# A nanobody against the PpiC domain of Shewanella SurA

Target, the PpiC domain of the chaperone SurA from Shewanella sp.: DVEYQIGHILIDVPNNPNSEQLEASSKRANAVLERLKSGEDFRRTAIASSSGPKALEGGIWDYMNINEMPTLFAEVINGAKKGDIIGPIKSGAGFHIIKIMD

Starting nanobody (VHH): QVKLEESGGGLVQAGRSLRLSCAASEHLFSFPALGWFRQAPGKERESVAVIINSDGSTSYADSVKGRFTISRDNAKKTLYLQMNSLKPEDTAVYYCAAFYDENYLGASWGQGTQVTVSS

Numbering is sequential along each chain, with no antibody scheme. The site includes target loops around Asp12, Pro53, Pro70 and Ala93. The nanobody's CDR3 places Leu105 against target Pro70, Leu72 and Phe73, while its Val50, Phe99 and Tyr104 surround target Pro53. From the framework, Arg45 forms a salt bridge with target Asp12, and Trp109 rests on target Asp12 and Ser51.

All structures and mutation effects here are computed rather than measured. Each candidate mutates the nanobody, starting from the best design so far.

## CDR3 beside the target's Ala93

Ala107Met lengthens a CDR3 side chain that only grazes target Asn15 and Ala93. The mutation is predicted to be harmful. No reliable binding mode emerges, so the cause is uncertain; methionine may lack room in this version of the loop.

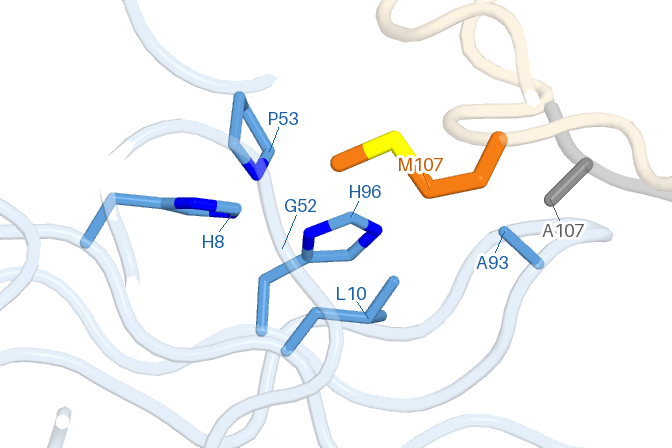
Ala107Met near target Leu10, Pro53 and Ala93, with the old side chain gray, the new one orange and target residues blue. Only one of the repeated predictions is pictured each time, with dashes for its possible hydrogen bonds; the discussion ignores those that don't recur across predictions.

Gly106Tyr puts an aromatic ring on a CDR3 residue that just brushes target Ala93. The predicted effect is strongly negative. The nanobody cannot be placed with confidence, perhaps because the rigid ring is difficult to accommodate.

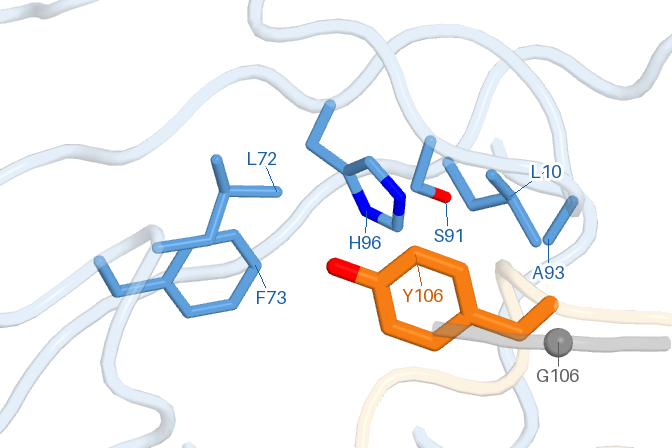
Gly106Tyr, overlaid on the earlier design's pose, near target Leu72, Phe73 and Ala93.

Ser108Asn exchanges a hydroxyl for a larger amide where CDR3 lightly meets target Asn15. This is a large predicted loss. The modelled complex is unreliable, and so faint an original contact does not explain the result.

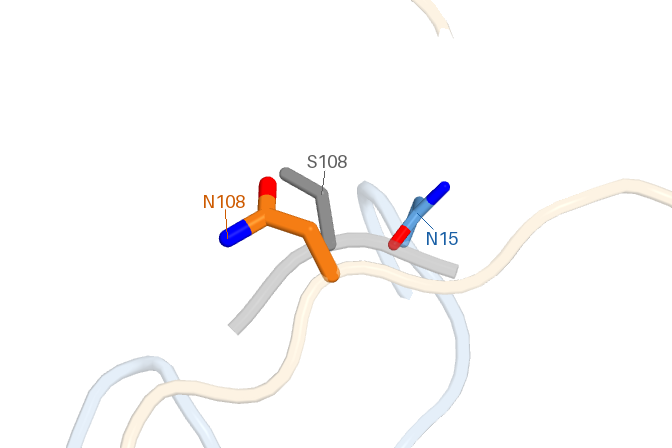
Ser108Asn, overlaid on the earlier design's pose, beside target Asn15.

Leu105Val shortens the residue that lies against target Pro70, Leu72 and Phe73 and hydrogen-bonds through its backbone to target Ser91 and Ala93. It is computed to be unfavorable, and the starting design stands. No trustworthy pose results; valine may fill this hydrophobic patch less well.

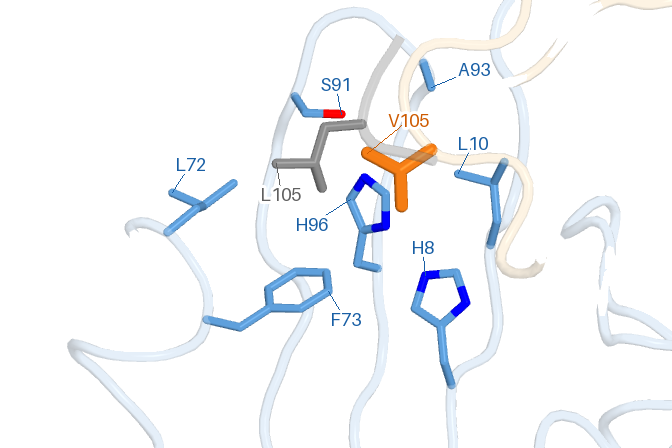
Leu105Val, overlaid on the earlier design's pose, near target Leu72, Phe73 and Ser91.

## CDR1 and the length of CDR3

Phe29Ser + Phe99Tyr changes a CDR1 residue with no persistent target contact and a CDR3 ring resting on target Pro53. The pair is predicted to be helpful, and both mutations carry forward. Ser29 also lacks a lasting contact, while Tyr99 lies against target Gly52 and Pro53 and hydrogen-bonds to the backbone of target Ser51. The added hydroxyl is a plausible cause, although neither mutation is tested alone.

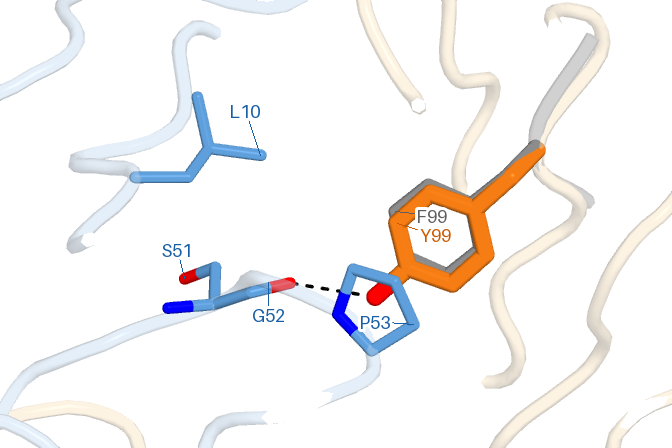
Phe99Tyr beside target Ser51, Gly52 and Pro53.

Gly106Gln adds a flexible polar side chain where glycine skims target Ala93. It is predicted to be harmless but brings no gain and is not kept. Gln106 leans on target Gly92, suggesting that a pliable side chain can find room here.

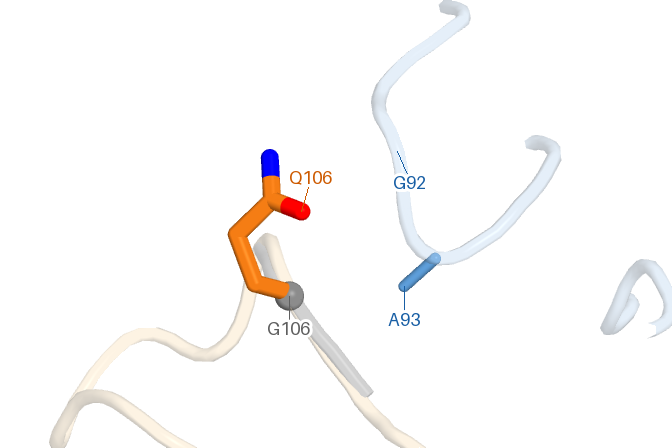
Gly106Gln beside target Gly92 and Ala93.

Tyr99His + Leu105Ile alters the tyrosine on target Ser51, Gly52 and Pro53, and the leucine on target Pro70 and Phe73. The candidate is predicted to be very damaging and has no dependable pose. Histidine may fall short of the target backbone, and isoleucine's early branch may fit poorly, but their effects cannot be separated.

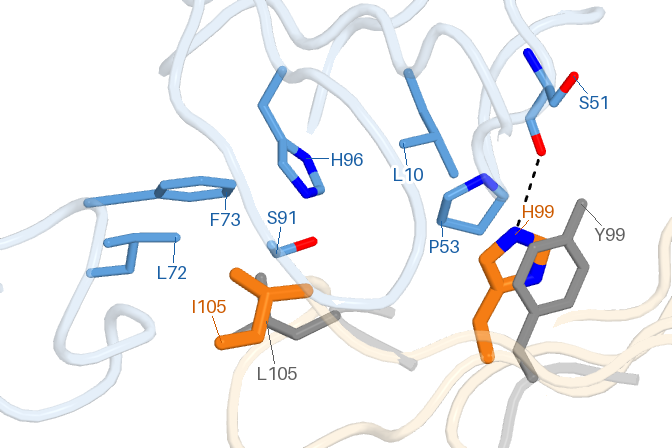
Tyr99His + Leu105Ile near target Ser51, Pro53, Leu72 and Phe73.

Leu105Val, now alongside Ser29 and Tyr99, again shortens the side chain facing target Pro70 and Phe73. The predicted effect is negative. Valine keeps those contacts and adds target His96, while nanobody Trp109 reaches target Leu10. However, the backbone hydrogen bond to target Ala93 disappears. Branching next to the backbone, which isoleucine shares, may disturb that pairing.

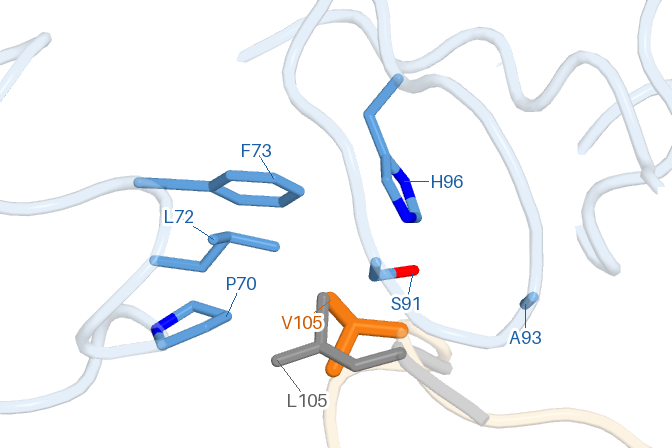
Leu105Val among target Pro70, Phe73, Ala93 and His96.

Asn103Lys introduces a positive charge where CDR3 sits against target Trp61 and Pro70. The mutation is predicted to be tolerated, leaving the best design so far unchanged. Lysine stays on Pro70 and hydrogen-bonds to the backbone of target Glu68 but leaves Trp61, possibly an even trade.

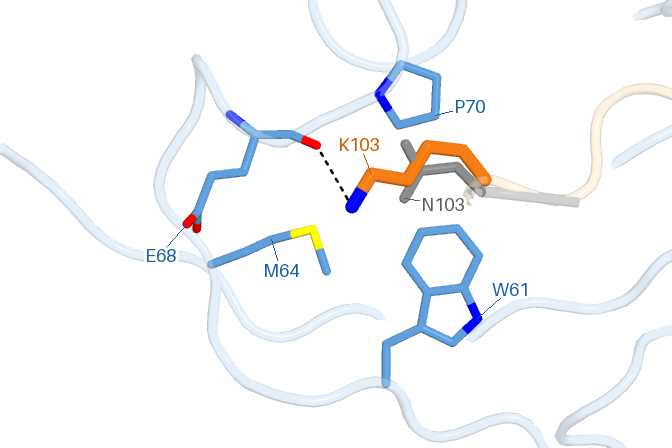
Asn103Lys near target Trp61, Glu68 and Pro70.

## Around the target's Pro53

Val50Phe + Ser59Gln enlarges two CDR2 residues. Val50 touches target Pro53, while Ser59 touches target Leu56 and hydrogen-bonds to target Glu57. The result is a predicted loss. Phe50 spreads across target Gly52, Pro53 and Leu56, and nanobody Ser47 and Trp109 gain hydrogen bonds to the target backbone. Yet Gln59 lacks the bond to Glu57, and nanobody Tyr99 loses contact with Gly52. The extra bulk may displace more useful interactions.

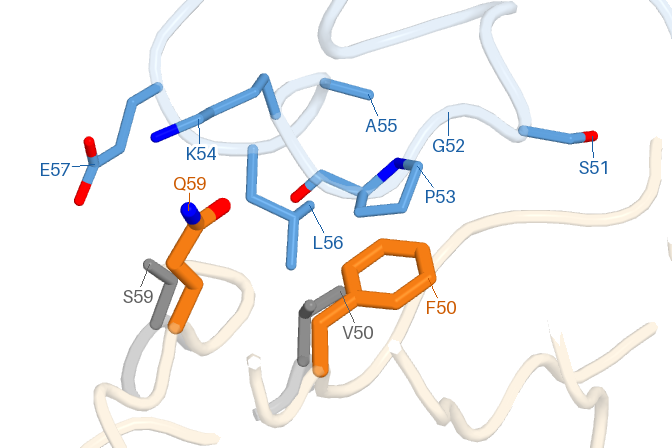
Val50Phe + Ser59Gln along target Gly52, Pro53, Leu56 and Glu57.

Ala33Lys + Tyr99Asp places charges at a CDR1 position that grazes target Pro53 and at the tyrosine spanning target Ser51 to Pro53. The pair is computed to be highly unfavorable. No convincing complex forms in the prediction, and either charge could be costly to bury against the nonpolar proline ring.

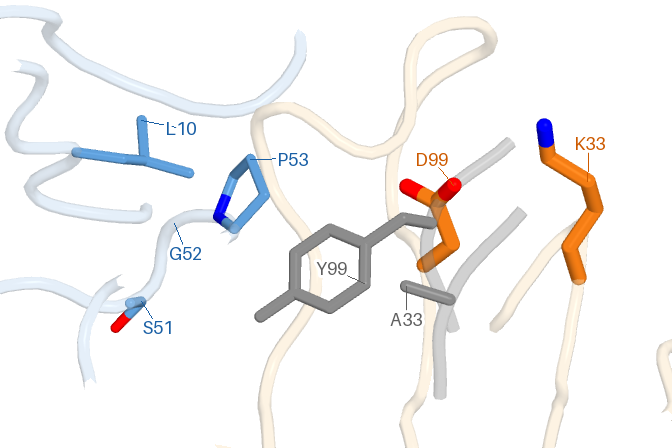
Ala33Lys + Tyr99Asp near target Ser51, Gly52 and Pro53.

Tyr104Ala removes a CDR3 ring that lies against target Pro53. It is predicted to be advantageous and joins the best design so far. Alanine still reaches Pro53, while nanobody Trp109 gains contact with target Leu10 and Pro14 and a hydrogen bond to the backbone of target Val13. Less bulk may let the neighboring surfaces settle together.

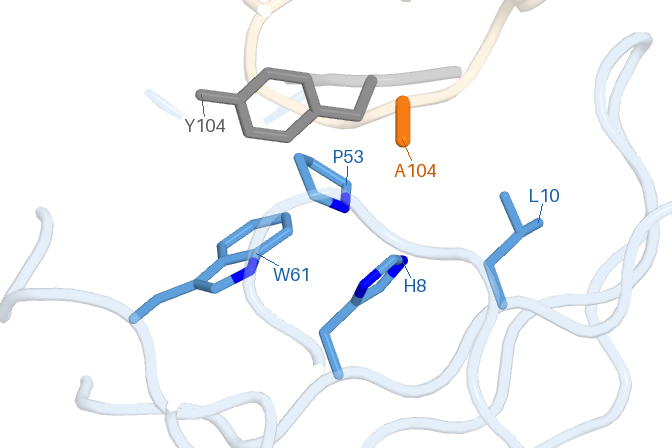
Tyr104Ala near target His8, Leu10, Pro53 and Trp61.

Tyr99Asp, on its own, replaces the ring that covers target Gly52 and Pro53 and bonds to target Ser51. A large predicted loss follows, with no reliable pose. A short carboxylate probably reproduces neither the ring's surface nor its hydroxyl's hydrogen bond, and could account for the earlier paired loss without Ala33Lys.

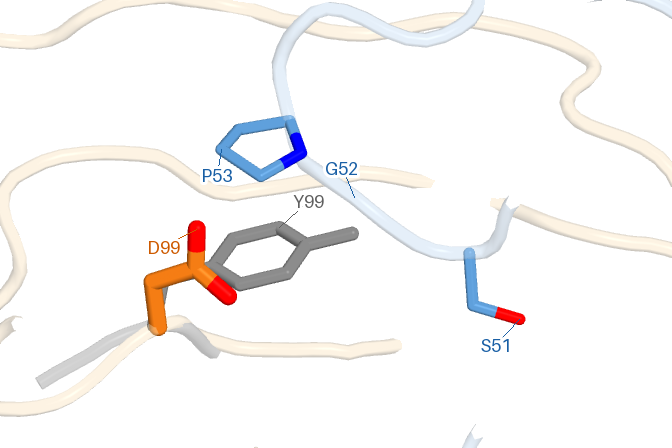
Tyr99Asp, overlaid on the earlier design's pose, beside target Ser51, Gly52 and Pro53.

Tyr99Arg puts a long, positive side chain in place of the same tyrosine on target Ser51 to Pro53. It is predicted to be severely harmful, and the nanobody's placement becomes uncertain. With either charge disfavored, this position seems to prefer a neutral ring of tyrosine's size.

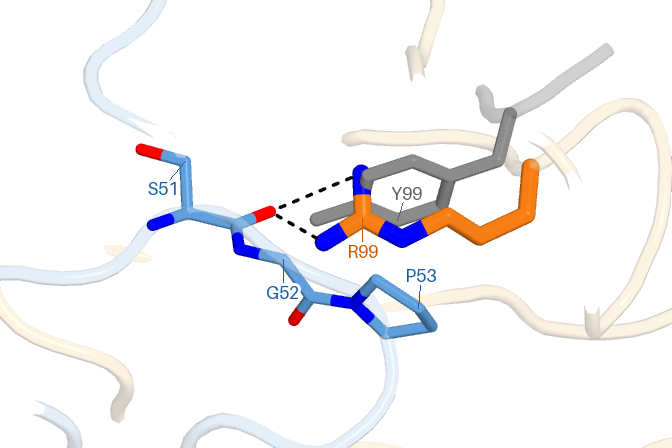
Tyr99Arg beside target Ser51, Gly52 and Pro53.

## The end of CDR3

Gly106Gln, now with Ala104 present, replaces the glycine that lightly touches target Ala93. The predicted effect is neutral, and glycine stays. Glutamine again meets target Gly92, a contact that apparently adds little.

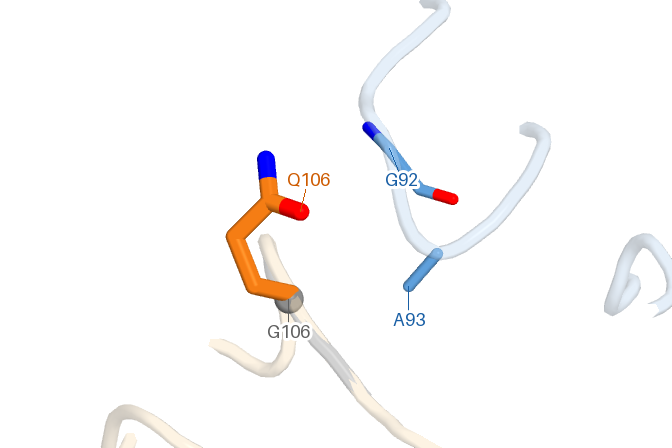
Gly106Gln next to target Gly92 and Ala93.

Ala107Met, now alongside Ser29, Tyr99 and Ala104, extends the alanine that brushes target Asn15 and Ala93. This is a large predicted gain, and the mutation is kept. Met107 settles against target Ala93. Meanwhile, nanobody Glu44 loses its salt bridge to target Arg35 and its hydrogen bond to target Ser49, and nanobody Trp109 leaves target Leu10.

The same mutation is computed to be unfavorable in the starting design, so context matters. Removing the nanobody's Tyr104 ring may make room for methionine, though the changes at 29 and 99 could also contribute.

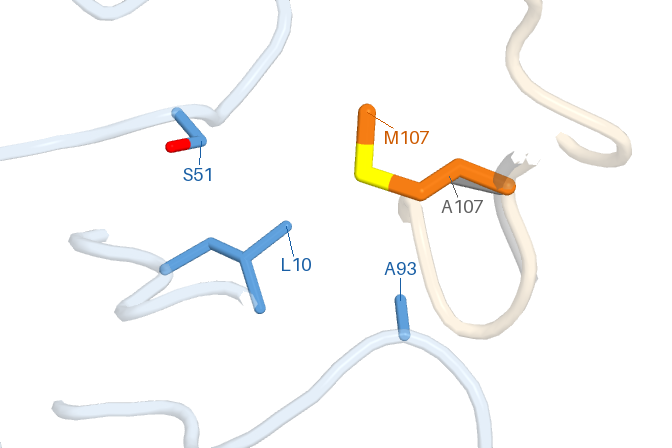
Ala107Met near target Leu10, Ser51 and Ala93.

Gly106Pro makes the backbone rigid where glycine skims target Ala93. It is predicted to be highly damaging and is not kept. Proline makes similarly faint contact, but neighboring Leu105 loses both its backbone hydrogen bond and its packing with target Ser91. A regained hydrogen bond between nanobody Ser59 and target Glu57 does not compensate. Proline probably bends CDR3 out of its preferred shape.

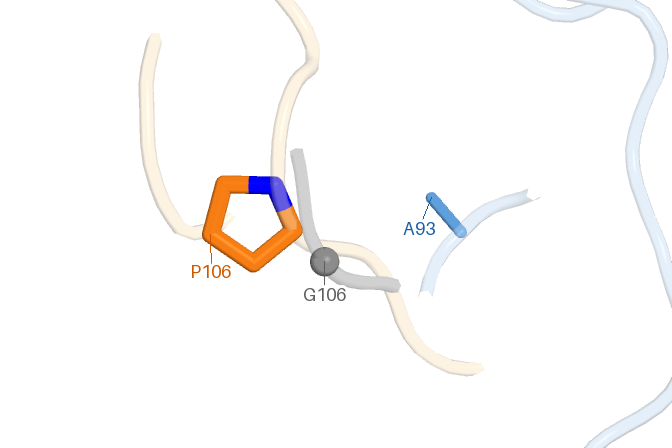
Gly106Pro beside target Ala93.

## The whole interface

The best design overall carries Phe29Ser + Phe99Tyr + Tyr104Ala + Ala107Met. It is a large predicted gain over the start, with a confidently modelled interface.

Final nanobody: QVKLEESGGGLVQAGRSLRLSCAASEHLSSFPALGWFRQAPGKERESVAVIINSDGSTSYADSVKGRFTISRDNAKKTLYLQMNSLKPEDTAVYYCAAYYDENALGMSWGQGTQVTVSS

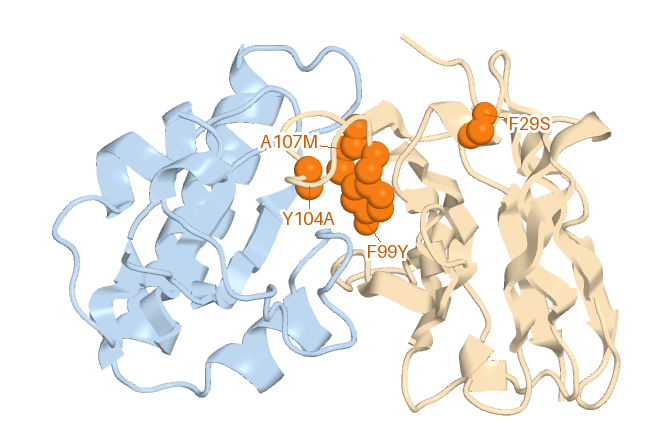
The final complex, with the target pale blue, the nanobody pale orange and side chains that differ from the start as orange spheres.

The predictions favor an interface led by the nanobody's CDR3. At 99, they favor tyrosine, covering target Gly52 and Pro53 and hydrogen-bonding to the backbone of target Ser51. At 105, they favor leucine against target Pro70 and Phe73, with its backbone bonded to the target's Ser91 to Ala93 loop. A small alanine suits 104, and in that setting a long, hydrophobic methionine suits 107. Framework support comes from Arg45 pairing with target Asp12, Glu44 with target Arg28, and Trp109 lying against target Asp12 and Ser51, although no mutation tests these.

On the nanobody, the predictions argue against charge at 99, valine and perhaps isoleucine at 105, tyrosine or proline at 106, asparagine at 108, and enlarging 50 and 59 together. They favor preserving CDR3's hydrogen bonds to the target backbone over simply adding contacts.